# Side-chain changes in a minibinder against a bacterial DUF4258 domain-containing protein

The target was a bacterial DUF4258 domain-containing protein.

Target sequence: MYSAVLQRVRQKVRAGIYHLTQHAIEEMNHDDFFVEDLEHGIFSGKITERQKDLVTGEWKYVIIGNSTQKHKQIGVVLKEKHNVIIITVFWKVSK

Starting binder sequence: MTAVERFIKEFYEFAQRIIEKAKRLEELEEKERRKIVQVLRYVIYAVQAELREDVSEEERKKLKEFLAFLEKKYKEIKKRAEKIDKERRALQ

In silico complex, binder last:
Amino acid sequence: MYSAVLQRVRQKVRAGIYHLTQHAIEEMNHDDFFVEDLEHGIFSGKITERQKDLVTGEWKYVIIGNSTQKHKQIGVVLKEKHNVIIITVFWKVSK
Amino acid sequence: MTAVERFIKEFYEFAQRIIEKAKRLEELEEKERRKIVQVLRYVIYAVQAELREDVSEEERKKLKEFLAFLEKKYKEIKKRAEKIDKERRALQ
């Protein structure tokens, strides 16, 4: 239940105050994600967990959001600092 | 090498691979052209985010020079991609 974090993330994304890591950009390319998918996932989704970044010790947040494709959801892993940093983007199969 | 210099080097090398691919935009499918444009825009976002950090004056100058290069390439490639897509839709 990370509603305050999610609200700040959405505000920064809406304002264009975010970027993707090279890894995330490559994943979007490989998996045919477009900016519309990424933004829809963030604005329609919920933070379902947080993960500790084992290298930095910082918290990462996992957002699971809706998809227009049946049986698929959009997963986004990000950090919220001065900017939102998108670390990973992936399709999640749902029932 | 500073963290900013490493950042610029890595994203420059990545951007150059994409720009090289963009030399043959007409040979790509519409989805692949869209991906190229999107990648360049995301690299620009990353440089803009780095510029919002508390960086030295020298680092800021290097980042601004890199940003100017990227924006020029992005505008050129985006315009070419849109022209190709528009022309091909008109033939359908």

Every structure and effect on binding described here came from structure prediction, so each is presumably a reasonable guess, but none was measured.

## The face of the binder's second helix

The first trial made A46M in the starting design, which served as the initial template, and predicted affinity fell sharply. A46, on the binder's second helix, had rested against H19 in a target strand. With methionine there, the binder could no longer be placed reliably on the target. The likely reading is that the helix lay too close to the strand to accommodate a long side chain.

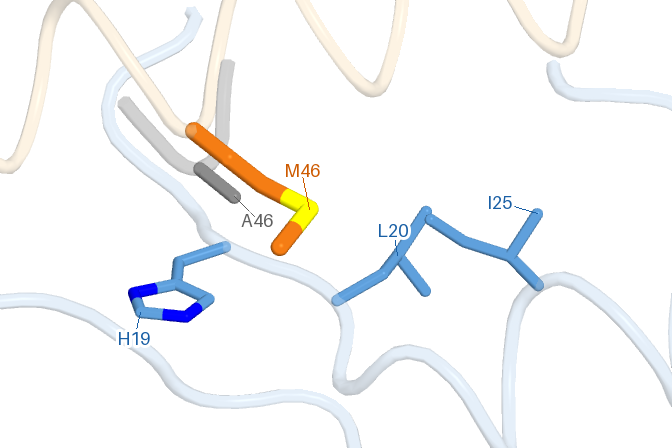
A46M near target H19, L20 and I25, with the old side chain in gray, the new one in orange and target residues in blue. In every panel, a dashed line is a polar contact in that particular model; some don't hold up in repeat predictions, and the text doesn't count them.

With K31H, the modelled interface deteriorated badly. K31, earlier on the same binder helix, had leaned on target loop residues D32 and F34 and formed a salt bridge with the aspartate. The mutant gave no trustworthy complex to inspect, but histidine is shorter than lysine and mostly neutral, so it probably could not maintain that pairing.

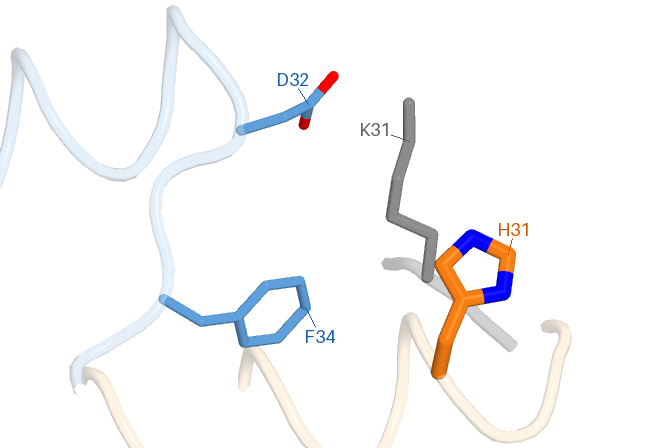
K31H beside target D32 and F34.

Q38Y brought a large fall in predicted affinity. Binder Q38 had lain against target F34 while hydrogen bonding to the backbone of target F33 and V35. Tyrosine left the docking uncertain. A glutamine amide can donate and accept hydrogen bonds within a small span, and a bulky ring with a distant hydroxyl presumably could not reproduce that fit to the main chain.

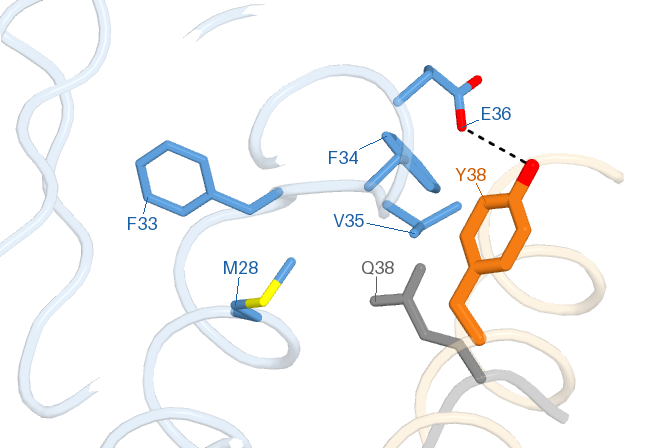
Q38Y with target M28, F33, F34, V35 and E36.

On Y42F, predicted affinity rose markedly, and this variant became the template. Both rings sat against the same hydrophobic patch, formed by target L20, I25, M28 and V35, so the contacts alone did not explain the gain. Plausibly, the tyrosine hydroxyl had been giving up water without finding a polar partner, and phenylalanine kept the packing while avoiding that cost.

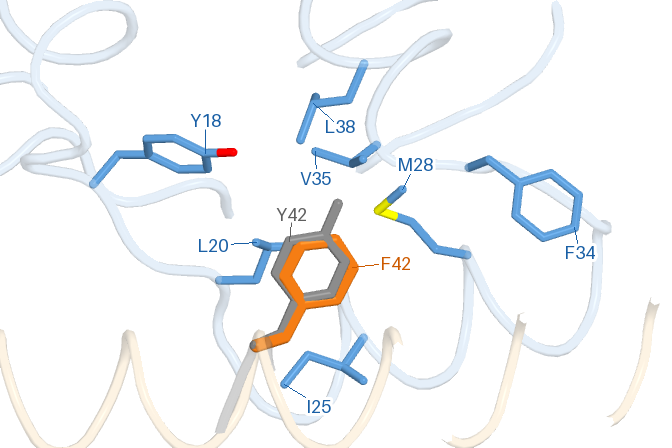
Y42F among target L20, I25, M28 and V35.

## The target loop around F34

Tried on the new template, K35Q made predicted affinity fall. K35, on the binder's second helix, had lain across target N29, D32 and F34, with a hydrogen bond to the N29 backbone and a salt bridge to D32. Glutamine kept the backbone bond and the packing with N29 and F34, but offered D32 only a neutral hydrogen bond. Binder V39 also lost touch with target N29. The missing charge seemed the likeliest cause.

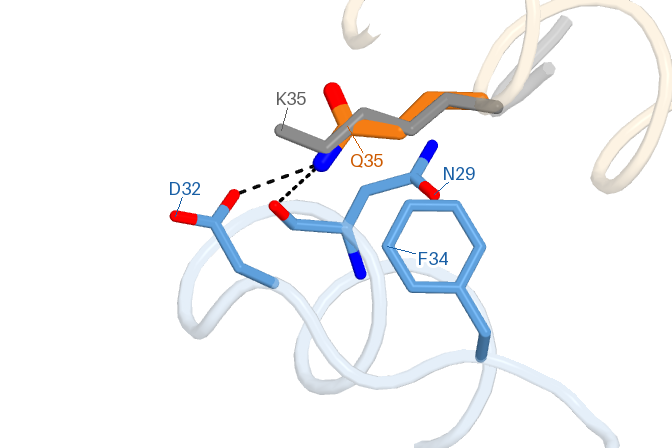
K35Q next to target N29, D32 and F34.

The modelled interface deteriorated severely with K35N. In place of the lysine's network with target N29, D32 and F34, there was no dependable binding arrangement at all. Asparagine is neutral like glutamine but a methylene shorter, which suggested that reach mattered here as well as charge.

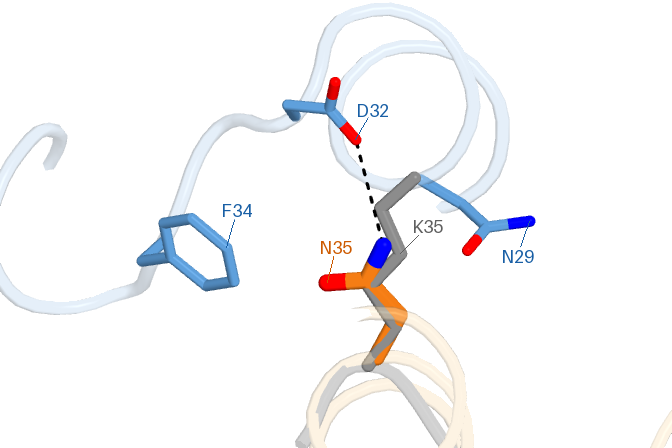
K35N with target N29, D32 and F34.

Predicted affinity fell steeply for Q38W. The template's glutamine had bonded to the backbone of target F33 and V35, whereas the tryptophan variant found no convincing position on the target. Taken with the tyrosine result, this implied that a large aromatic ring was a poor substitute for the amide, even with target F34 nearby as a possible packing partner.

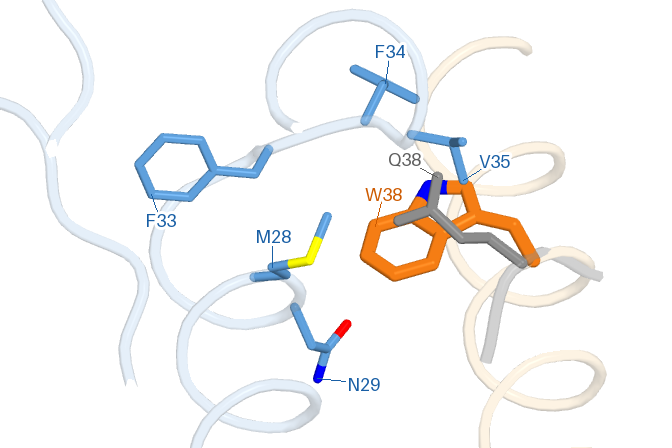
Q38W alongside target M28, N29, F33, F34 and V35.

## The binder's loop and third helix

E53Q left predicted affinity essentially unchanged, and the template was kept. E53, in a binder loop, had only grazed target N83, and glutamine made no lasting contact. The charge on so marginal a residue apparently mattered little in this template.

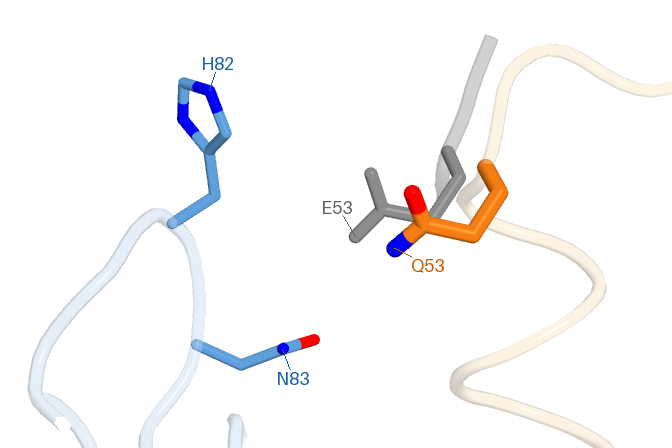
E53Q near target H82 and N83.

After E76K, the modelled interface was about as good as before, and the mutation was not carried forward. Neither glutamate nor lysine at this site on the binder's third helix engaged the target consistently, which probably explains why even a charge reversal was tolerated.

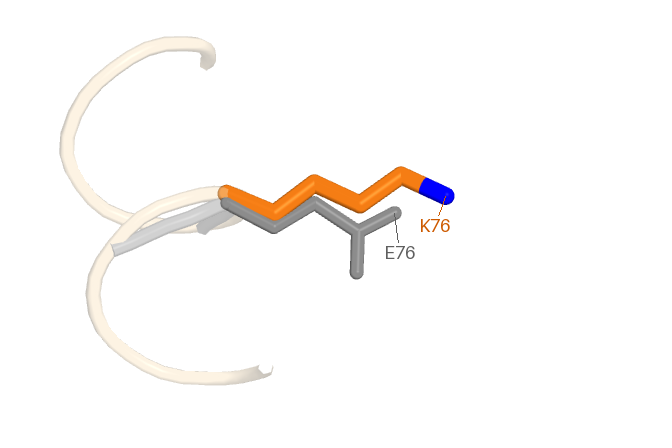
E76K, with no target residue close enough to be drawn.

## The acidic residues flanking target F34

K35Y led to a large fall in predicted affinity. Lysine had reached both the backbone of target N29 and the carboxylate of target D32; with tyrosine, the complex was too uncertain for contacts to be assigned. A rigid, uncharged ring seemed ill suited to a site that had held a flexible chain with a positive tip.

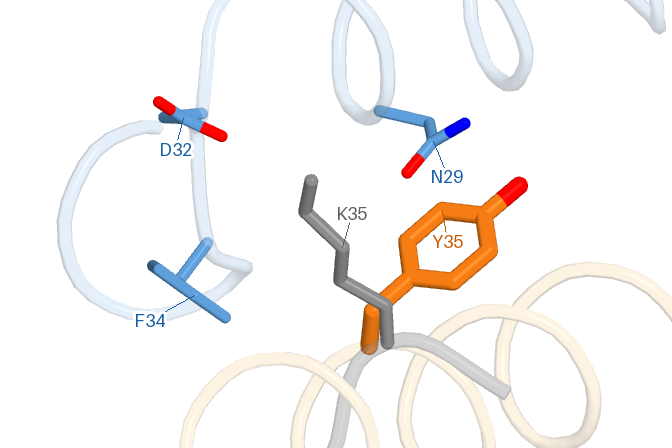
K35Y beside target N29, D32 and F34.

In the R34L trial, the modelled interface deteriorated. R34, on the binder's second helix, had lain against target F34 and formed a salt bridge with target E36. Leucine lost the salt bridge and only brushed the ring. Although hydrophobic, it was apparently too short to replace even the packing that arginine had supplied.

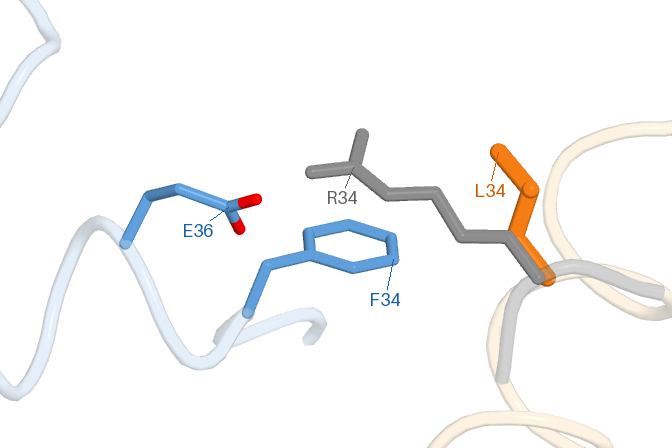
R34L with target F34 and E36.

When K35H was tried, predicted affinity fell a long way. Histidine still packed against target N29, D32 and F34 and hydrogen bonded to N29 and D32. However, the lysine's salt bridge and its bond to the target backbone were gone, as was the contact between binder V39 and target N29. Across the substitutions at binder position 35, flexible glutamine did the least harm, consistent with a preference for a long, slender, positively charged side chain.

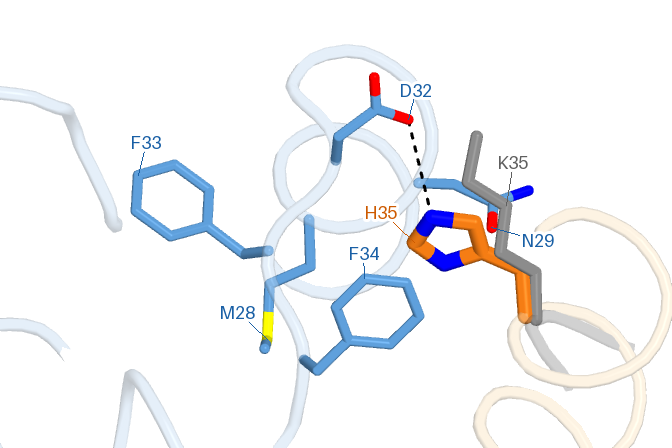
K35H among target M28, N29, D32, F33 and F34.

## The target helix from Q22 to N29

F14H caused the modelled interface to deteriorate. From the binder's first helix, F14 had covered Q22, I25 and E26 on a target helix. Histidine exchanged that packing for a hydrogen bond to Q22, and binder V39 again parted from target N29. The new polar contact apparently did not repay the loss of a broad nonpolar one.

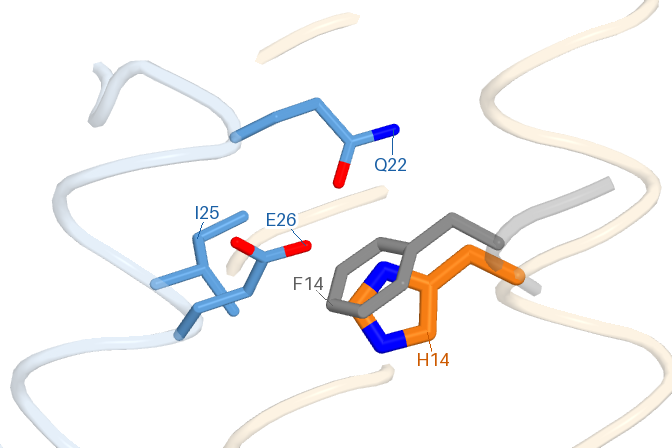
F14H facing target Q22, I25 and E26.

With F14D, predicted affinity fell heavily. Aspartate likewise hydrogen bonded to target Q22 while giving up the phenylalanine's packing, and the contact of binder V39 with target N29 disappeared. It also put a negative charge near target E26, and that repulsion may be why it fared worse than histidine.

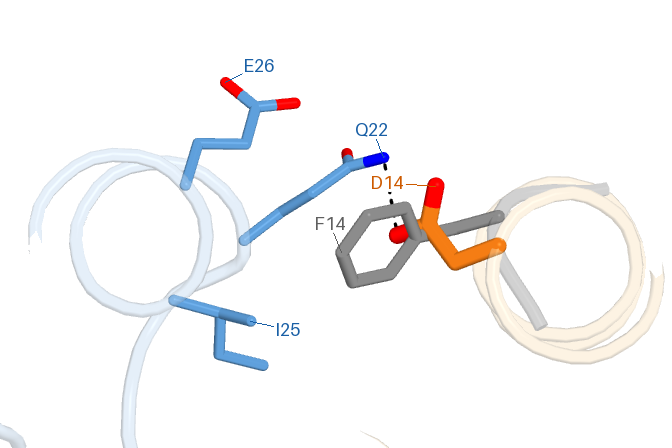
F14D near target Q22, I25 and E26.

The modelled interface improved with V39T, which joined Y42F in the template. V39, on the binder's second helix, had touched target I25 and N29. Threonine, of nearly the same shape, stayed against I25 and made a hydrogen bond to N29. Elsewhere, binder Q38 gained a hydrogen bond to target N29, and binder Y45 came against target Y18. A small side chain with both a methyl and a hydroxyl seemed to suit this boundary between nonpolar and polar surface.

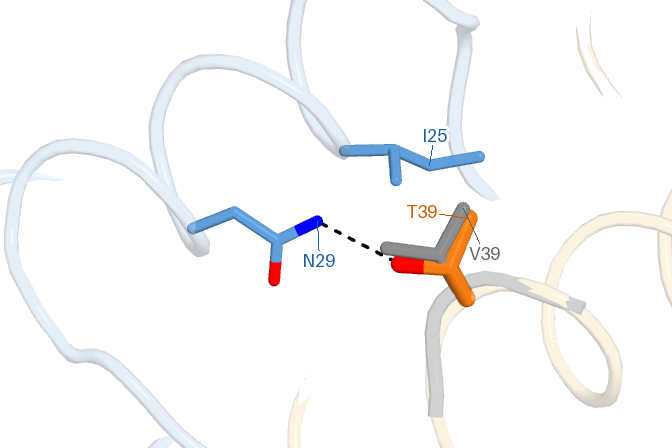
V39T beside target I25 and N29.

## The target strand at Y18 and H19

Predicted affinity rose with Y45M, and the mutation was kept. Y45, farther along the binder's second helix, had contacted target Y18 and H19, whereas methionine packed against Y18 alone. The contacts gave no clear reason for the gain, though a flexible side chain may have settled against the strand more easily than a rigid ring.

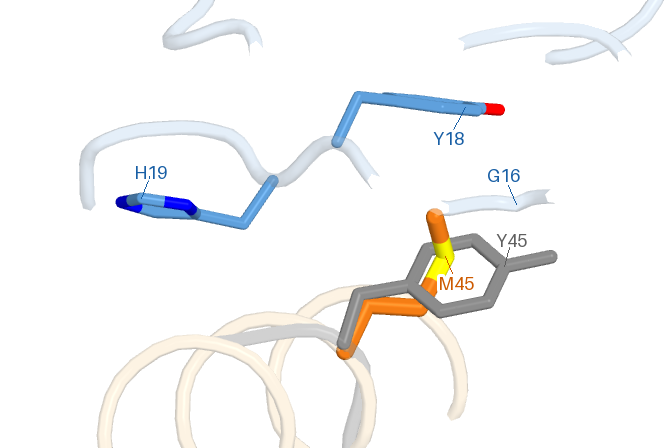
Y45M with target G16, Y18 and H19.

## The interface as a whole

The best design of the series combined Y42F, V39T and Y45M. Its predicted affinity was far above that of the starting design, and its interface was modelled with confidence.

Final binder sequence: MTAVERFIKEFYEFAQRIIEKAKRLEELEEKERRKIVQTLRFVIMAVQAELREDVSEEERKKLKEFLAFLEKKYKEIKKRAEKIDKERRALQ

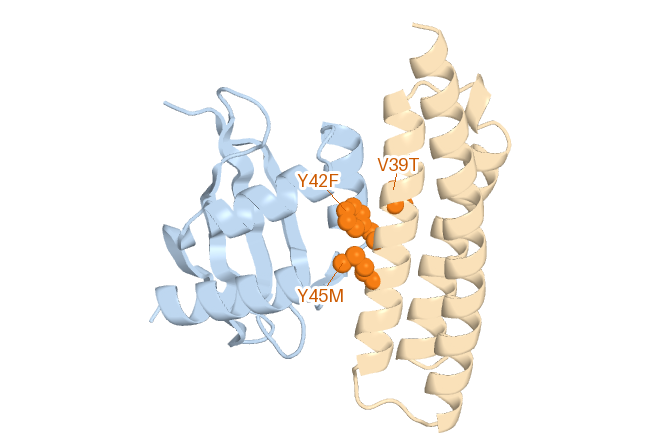
The whole final complex, with the target in pale blue, the binder in pale orange and the side chains that differ from the start as orange spheres.

The predictions favored a binder whose second helix matched each stretch of the target with different chemistry. For nonpolar packing, they preferred phenylalanine to tyrosine at binder position 42, against target L20, I25, M28 and V35, and methionine to tyrosine at 45, against target Y18. From the first helix, phenylalanine at 14 suited target Q22, I25 and E26 better than either polar replacement.

Around the target loop, they favored long, positive binder side chains: lysines at 31 and 35 for target D32 and arginine at 34 for target E36, all also lying against target F34. Glutamine at binder position 38 supplied hydrogen bonds to the target backbone, and threonine at 39 served both target I25 and N29. Beside target H19, a small alanine was preferred at binder position 46. Binder F11, A49 and R52 also contacted the target but were never varied. Binder E53 hydrogen bonded to target N83 in the final model, although replacing it earlier had made little difference.

The changes to avoid, by these predictions, were added bulk at binder position 46, large aromatics at 38, neutral replacements at 31, 34 or 35, and polar residues, especially an acid, at 14. A new hydrogen bond was favored where it preserved the existing fit, and disfavored where it came at the price of a salt bridge or broad packing.